Tuning a nanobody against a Bacteriovorax protein

The target is a flagellar assembly protein T C-terminal domain-containing protein from unclassified Bacteriovorax, or possibly one domain of it: MKMLLIALTMLSASASVQVDTITTSEFSEFLELGDVIFEQAYLERGDVQIGKVVQATNLGNVDLCVISKLSQQRNVKNEFLYSGRMIIPAGLTLPLGGFTQINPRKSWYTKWQHAVSKNLRRCK

The starting binder is a nanobody: EVQLQESGGGLVQAGGSLRLSCAASGSSGIIFSYGWYRQAPGKQREVVAVIDFNDKPTYVDSVKGRFTISRDNAKNTVYLQMNSLKPEDTAVYYCNVILFGEEFREEWGKGTLVTVSS

Predicted structure:
């Protein structure tokens, strides 16, 4: 977009509008645990991945407690909803959260752990 | 800051229909999902339907075939078409968004009351 031409009156505004190019990739499955599938989508600024979001689908017939955490991480801010413990009703897809890059000049690394339990008290 | 404004609630007889709307306004990041939740008196708030960034809707079993979630990205608005309403659908309905700006945030509407009389 020709934001610099539009921003002749607002110097910082033309620069900040380029942040609006943050997009997501499509969701793709990366893990299946019992009746739960996990999907991820990348947050991207231009061609650069700056983070990841995760959602889970309960394909089963009972409510499940889905637990997610980053067991290892470098240069990311962890942003799981509900501290990574979410009850997902049967048939539902719910977003779990994800992470974003902290220092854009350094690579990032994550290692995830997920668990699924019929004991809903583990998500309370 | 994102603000959510719900509309379309009211009193309806069993078997009837209502359409709920929720418009998101204010400074925004990427809206990752929209959801409709409901809370009946004396009960915990429960999810009803969610639509993700890829327009994939999912529903709790109690509303499948009767309710349809949809969105209009140009208006930043989510809808819930509720057909074949039952007295057990009586609740305050809340819209919800999961969005990314500087960080992931969950934002809630103030709710709209739906009363289904027998």
């Amino acid at each position: 977009m020709k934001m610099l031409l539009i921003a002749l009156t607002m110097l910082s505004a033309s620069a900040s509008v380029q942040v609006d190019t943050i997009t997501t990739s499509e969701f793709s499955e990366f893990l299946e645990l019992g009746d739960v599938i996990f999907e991820q989508a990348y947050l991207e600024r231009g061609d650069v991945q700056i983070g990841k979001v995760v959602q889970a689908t309960n394909l089963g017939n009972v409510d499940l407690c889905v637990i997610s955490k980053l067991s290892q991480q470098r240069n990311v801010k962890n942003e799981f909803l509900y501290s990574g413990r979410m009850i997902i009703p049967a048939g539902l897809t719910l977003p779990l959260g994800g992470f974003t890059q902290i220092n854009p000049r350094k690579s990032w690394y994550t290692k995830w752990q997920h668990a699924v339990s019929k004991n809903l008290r583990r998500c309370k | 800051e994102v603000q959510l404004q719900e509309s379309g609630g009211g009193l309806v007889q069993a078997g009837g229909s209502l359409r709920l709307s929720c418009a998101a306004s204010g400074s925004s990041g990427i809206i990752f999902s929209y959801g409709w939740y409901r809370q009946a008196p004396g009960k915990q708030r429960e999810v009803v339907a969610v639509i993700d960034f890829n327009d994939k809707p999912t529903y709790v079993d109690s509303v499948k075939g009767r309710f349809t979630i949809s969105r209009d990205n140009a208006k930043n608005t989510v809808y819930l078409q509720m057909n074949s309403l039952k007295p057990e659908d009586t609740a305050v309905y809340y819209c919800n968004v999961i969005l990314f700006g500087e960080e992931f945030r969950e934002e809630w509407g103030k709710g709209t009351l739906v009363t289904v009389s027998s």

Residues are numbered sequentially along each chain, not by an antibody scheme. All structures and binding outcomes here are computed predictions, not measurements.

The site spans several target strands and their neighboring loops. The strands present hydrophobic L43, V53, L92, L94 and P95 among polar Q55, T57 and T93. The target's loops add I22, T24, F27, E79, L81 and Y82. Each variant is made from, and compared with, the current lead, meaning the best design so far.

Variant 1. The mutation I98→D puts an acid in CDR3, where the isoleucine rests against target L81 and P95. The calculation strongly disfavors it, and the starting design remains the lead. The aspartate still meets P95 but loses L81, which binder F104 picks up. The likely cost is placing a charge against nonpolar side chains that cannot replace its surrounding water.

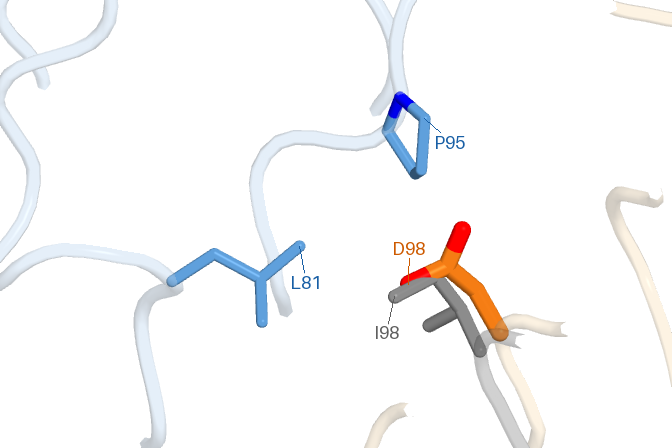
Binder I98→D beside target L81 and P95, with the old side chain gray, the new one orange and target residues blue. These views use one predicted model apiece and draw its polar contacts as dashes; a bond that most other predictions lack is treated as absent in the text.

Variant 2. V50→T swaps a methyl for a hydroxyl on a CDR2 residue that contacts target L94. Predicted stability is about the same, so the mutation is not kept. Threonine gives up L94 and hydrogen-bonds to the backbone of target T93, apparently an even trade.

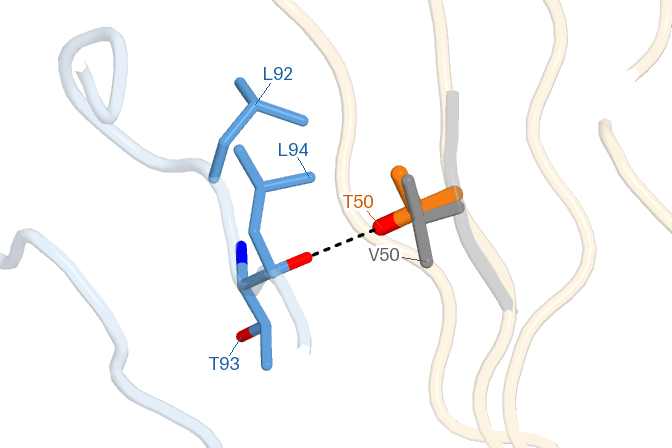
Binder V50→T with target L92, T93 and L94.

Variant 3. F100→Y adds a hydroxyl to a CDR3 ring lying against target L43 and T100. This is predicted to stabilize the complex, and the variant becomes the current lead. Tyrosine keeps both contacts and also reaches target I22, while binder F104 gains target G97. Extending the ring without sacrificing its packing probably explains the gain.

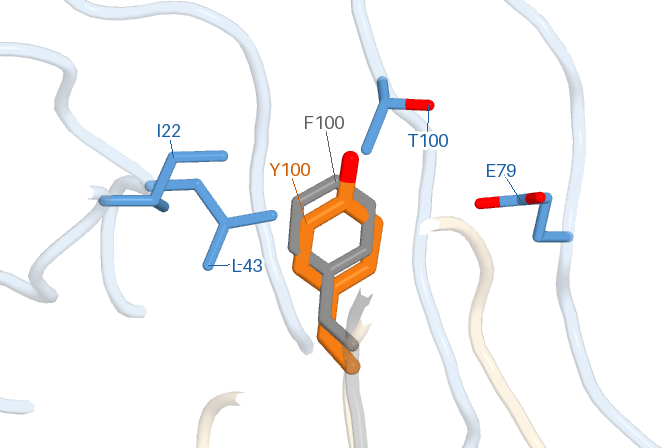
Binder F100→Y among target I22, L43, E79 and T100.

Variant 4. In CDR2, N54→I replaces an asparagine that only grazes target F27. A large destabilization is predicted. Isoleucine finds no lasting partner, binder F32 loses target F27 and P95, and binder S33 also loses P95. The harm seems indirect: asparagine suits tight turns, and a branched replacement may reshape CDR2 and disturb neighboring CDR1.

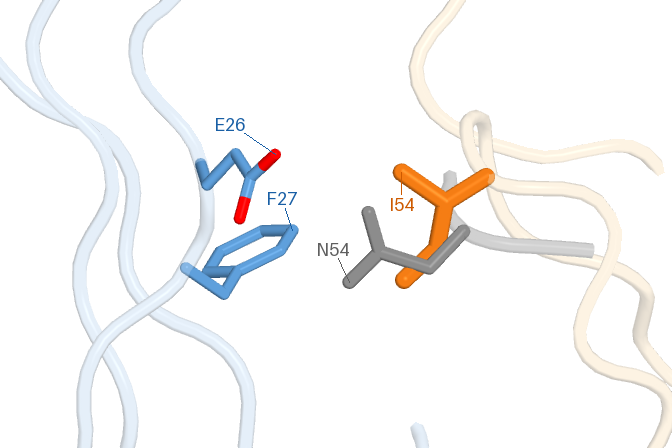
Binder N54→I near target E26 and F27.

Variant 5. S33→E, Y59→K, Y100→N and E103→F come together. In the lead, S33 touches target P95, Y59 brushes target A90 and L92, and Y100 meets target I22, L43 and T100. Binder E103 forms a salt bridge with target K77, close to the like charge of E79. The set is heavily disfavored by the calculation, which cannot place the nanobody reliably. Losing the ring at 100 and adding charge beside P95 are plausible causes, but neither is isolated.

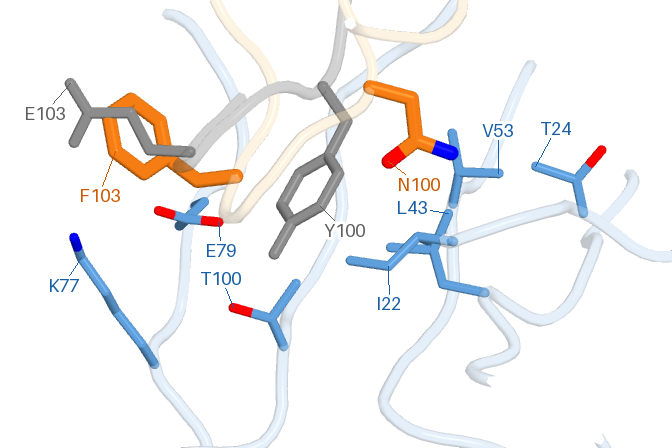
Binder Y100→N and E103→F, laid onto the lead's pose, near target I22, L43, K77, E79 and T100.

Variant 6. This variant combines I30→Q, F32→R, F53→Y and Y100→G. On the target, the isoleucine covers I22 and T23, both phenylalanines touch T24 and F27, and the tyrosine spans I22, L43 and T100. Binder F32 also reaches target V53 and P95. Together the mutations are predicted to destabilize the complex greatly. No trustworthy binding arrangement emerges, perhaps because so much hydrophobic surface disappears at once.

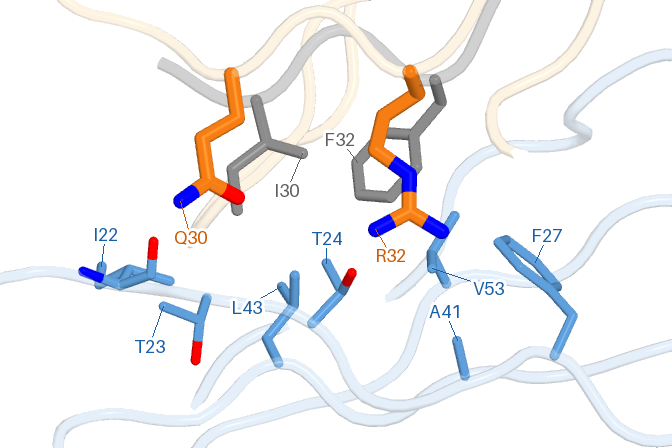
Binder F32→R and I30→Q, overlaid on the lead's pose, with target I22, T23, T24, F27 and V53.

Variant 7. The mutations are I30→T, D52→Q, T58→V and E106→Y. Binder I30 contacts target I22 and T23, while the other three hydrogen-bond to target Q55, the T93 backbone and Y82, respectively. The calculation disfavors the combination by a wide margin. Its placement is uncertain, so no new contacts can be read. Valine lacks threonine's hydrogen-bonding hydroxyl, but any of the four mutations could contribute.

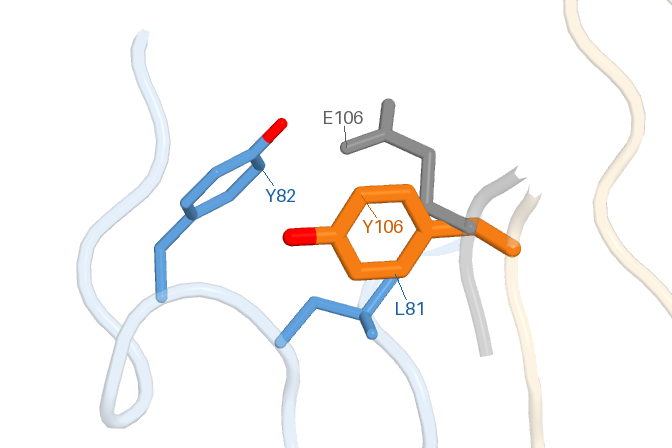
Binder E106→Y, set on the lead's pose, beside target L81 and Y82.

Variant 8. F32→Y and F53→D alter the rings at target T24 and F27, while F104→Y and E106→P alter CDR3. Binder F104 lies among target L43, V53, E79 and G97 to F99, and binder E106 bonds to target Y82. The predicted complex is far less stable, and its geometry is unresolved. Added polarity may suit these largely nonpolar patches poorly, and proline may strain the CDR3 backbone.

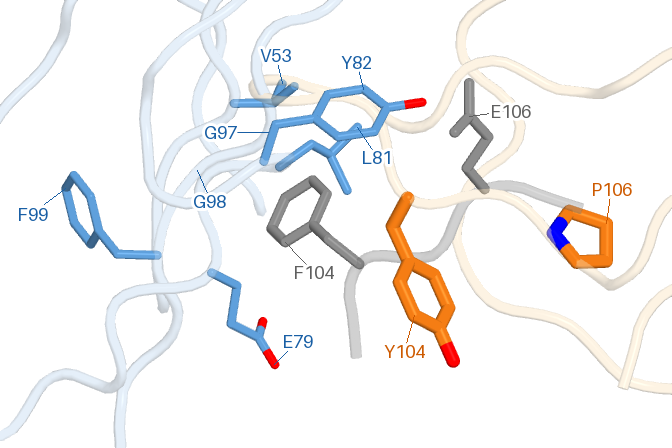
Binder F104→Y and E106→P, placed on the lead's pose, with target V53, E79, Y82 and G97 to F99.

Variant 9. K56→F replaces a CDR2 lysine that lightly touches target T57 and T93. It is strongly disfavored by the calculation. The ring makes no consistent contact, and binder F53 loses target T24. The two threonines at this edge probably suit a flexible polar side chain better than a rigid hydrophobic one.

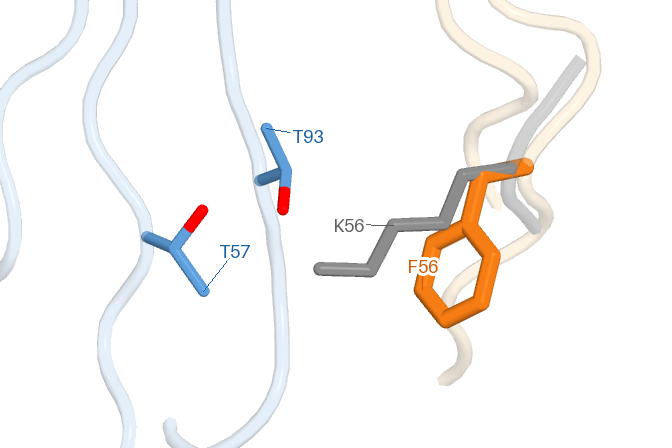
Binder K56→F near target T57 and T93.

Variant 10. F32→N, T58→S, F104→V and E106→D all shorten side chains. Both rings touch target V53 and its surroundings, the threonine engages target L92 and T93, and the glutamate bonds to target Y82. The result is a large predicted destabilization. The hydrogen bonds from binder positions 58, 104 and 106 survive, and binder E102 gains a salt bridge to target R45. However, binder N32 only skims target T24, and binder V104 retains only target E79. This suggests that polar links cannot make up for lost aromatic packing, though neither ring is tested alone.

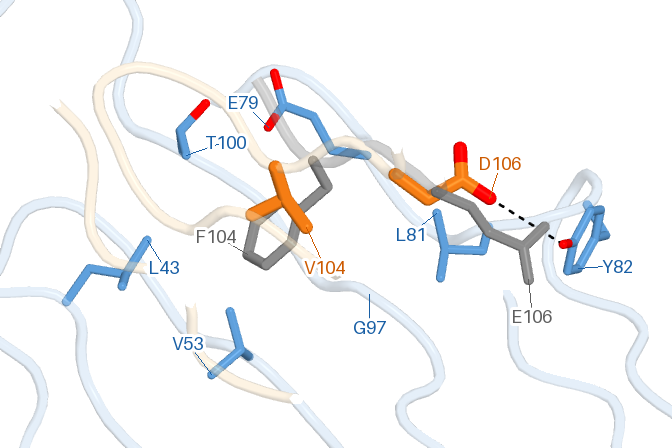
Binder F104→V and E106→D with target L43, V53, E79 and Y82.

Variant 11. F53→L keeps a hydrophobic side chain where the CDR2 ring meets target T24 and F27. The calculation disfavors it, though not severely. Leucine holds F27 but loses T24, and binder F32 slips off target P95. A broad ring seems better able to span both target loop residues.

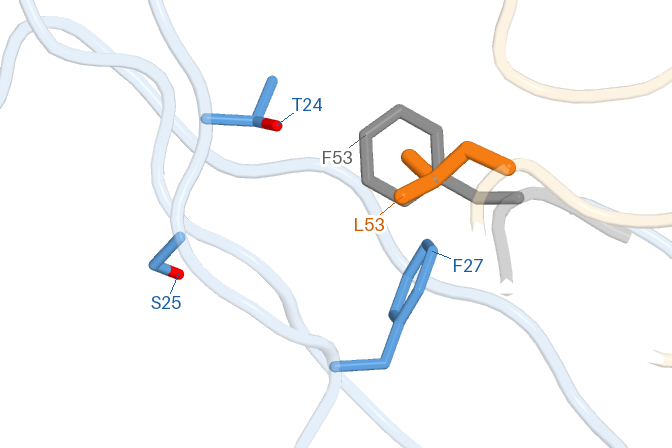
Binder F53→L beside target T24, S25 and F27.

Variant 12. D52→Y introduces a large ring where a CDR2 aspartate hydrogen-bonds to target Q55. This is predicted to destabilize the complex severely, leaving no dependable model of the interface. Crowding is a reasonable guess, but there are no contacts to confirm it.

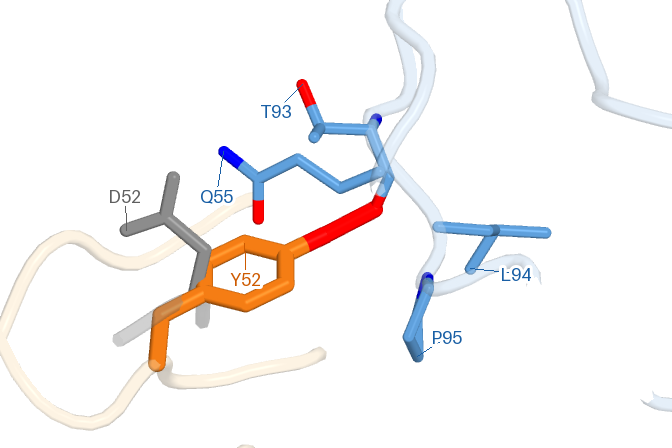
Binder D52→Y with target Q55, T93, L94 and P95.

Variant 13. Y59→F accompanies I98→T, Y100→R and F104→N. Binder Y59 sits at the fringe by target A90 and L92, whereas the three CDR3 residues together cover target L43, V53, L81 and P95. The variant is sharply disfavored by the calculation, and its position on the target is unclear. Making all three CDR3 side chains more polar probably matters more than removing a peripheral hydroxyl.

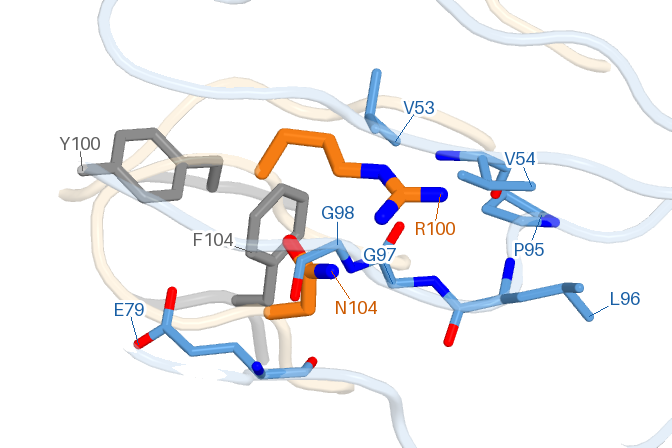
Binder F104→N and Y100→R, superimposed on the lead's pose, near target V53, E79 and P95 to G98.

Variant 14. Y59→R places a charge at the CDR2 position that brushes target A90 and L92. The calculation is essentially indifferent, and the lead still carries only F100→Y. Arginine makes the same faint contacts, consistent with a side chain that mostly faces solvent.

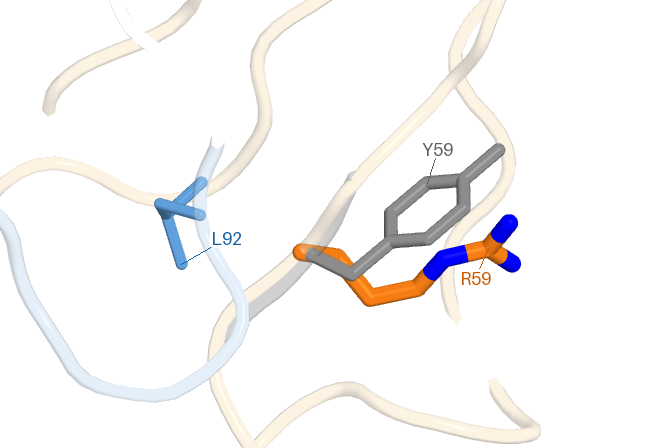
Binder Y59→R near target L92.

Variant 15. D52→V and P57→T in CDR2 join E103→G and E106→S in CDR3. Beforehand, the aspartate bonds to target Q55 and the proline has no regular partner. Binder E103 lies between target K77 and E79, and binder E106 bonds to target Y82. The combination is favored by the calculation and becomes the current lead. Binder V52 rests against target T93, binder S106 preserves the Y82 hydrogen bond, and the new threonine stays off the target. Glycine gives up the K77 salt bridge but also removes a like charge near E79. Elsewhere, binder K56 now hydrogen-bonds to target T57 and T93, and binder V50 gains target L92. Closer seating of CDR2 and reduced repulsion may both help, but no single mutation can be credited.

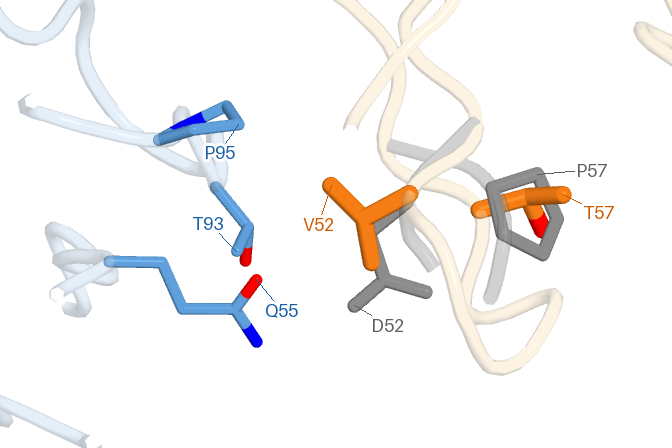
Binder D52→V and P57→T with target Q55, T93 and P95.

The best design overall is variant 15, which carries D52→V, P57→T, F100→Y, E103→G and E106→S. The calculation favors it greatly over the start and models its interface with confidence.

Its sequence is: EVQLQESGGGLVQAGGSLRLSCAASGSSGIIFSYGWYRQAPGKQREVVAVIVFNDKTTYVDSVKGRFTISRDNAKNTVYLQMNSLKPEDTAVYYCNVILYGEGFRSEWGKGTLVTVSS

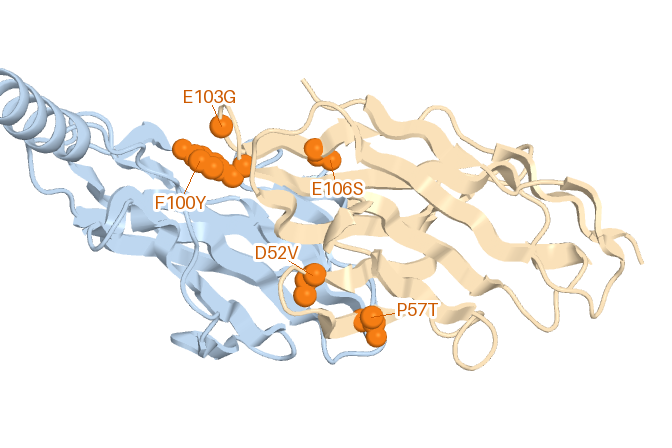
The final complex, with the target pale blue, the binder pale orange and side chains that differ from the start as orange spheres.

Against this target, the predictions favor broad hydrophobic coverage. Binder F32, Y100 and F104 gather around target L43 and V53, binder I98 covers target L81 and P95, and binder F53 spans target T24 and F27. Single mutations support tyrosine over phenylalanine at 100, phenylalanine over leucine at 53, and isoleucine over aspartate at 98. The case for rings at 32 and 104 rests on their contacts and on combined mutations.

Around that core, the favored design keeps binder V47 and V50 against target L92 and makes hydrogen bonds from binder K56, T58 and S106. Small uncharged residues at binder positions 52, 103 and 106 are favored as a group, alongside threonine at 57, while position 50 tolerates threonine and 59 tolerates arginine. The predictions argue against charge in the hydrophobic core, shrinking its rings, or a bulky ring at 52. They also favor keeping binder N54 and K56 over the hydrophobic replacements tried, even when these residues hardly seem to touch the target.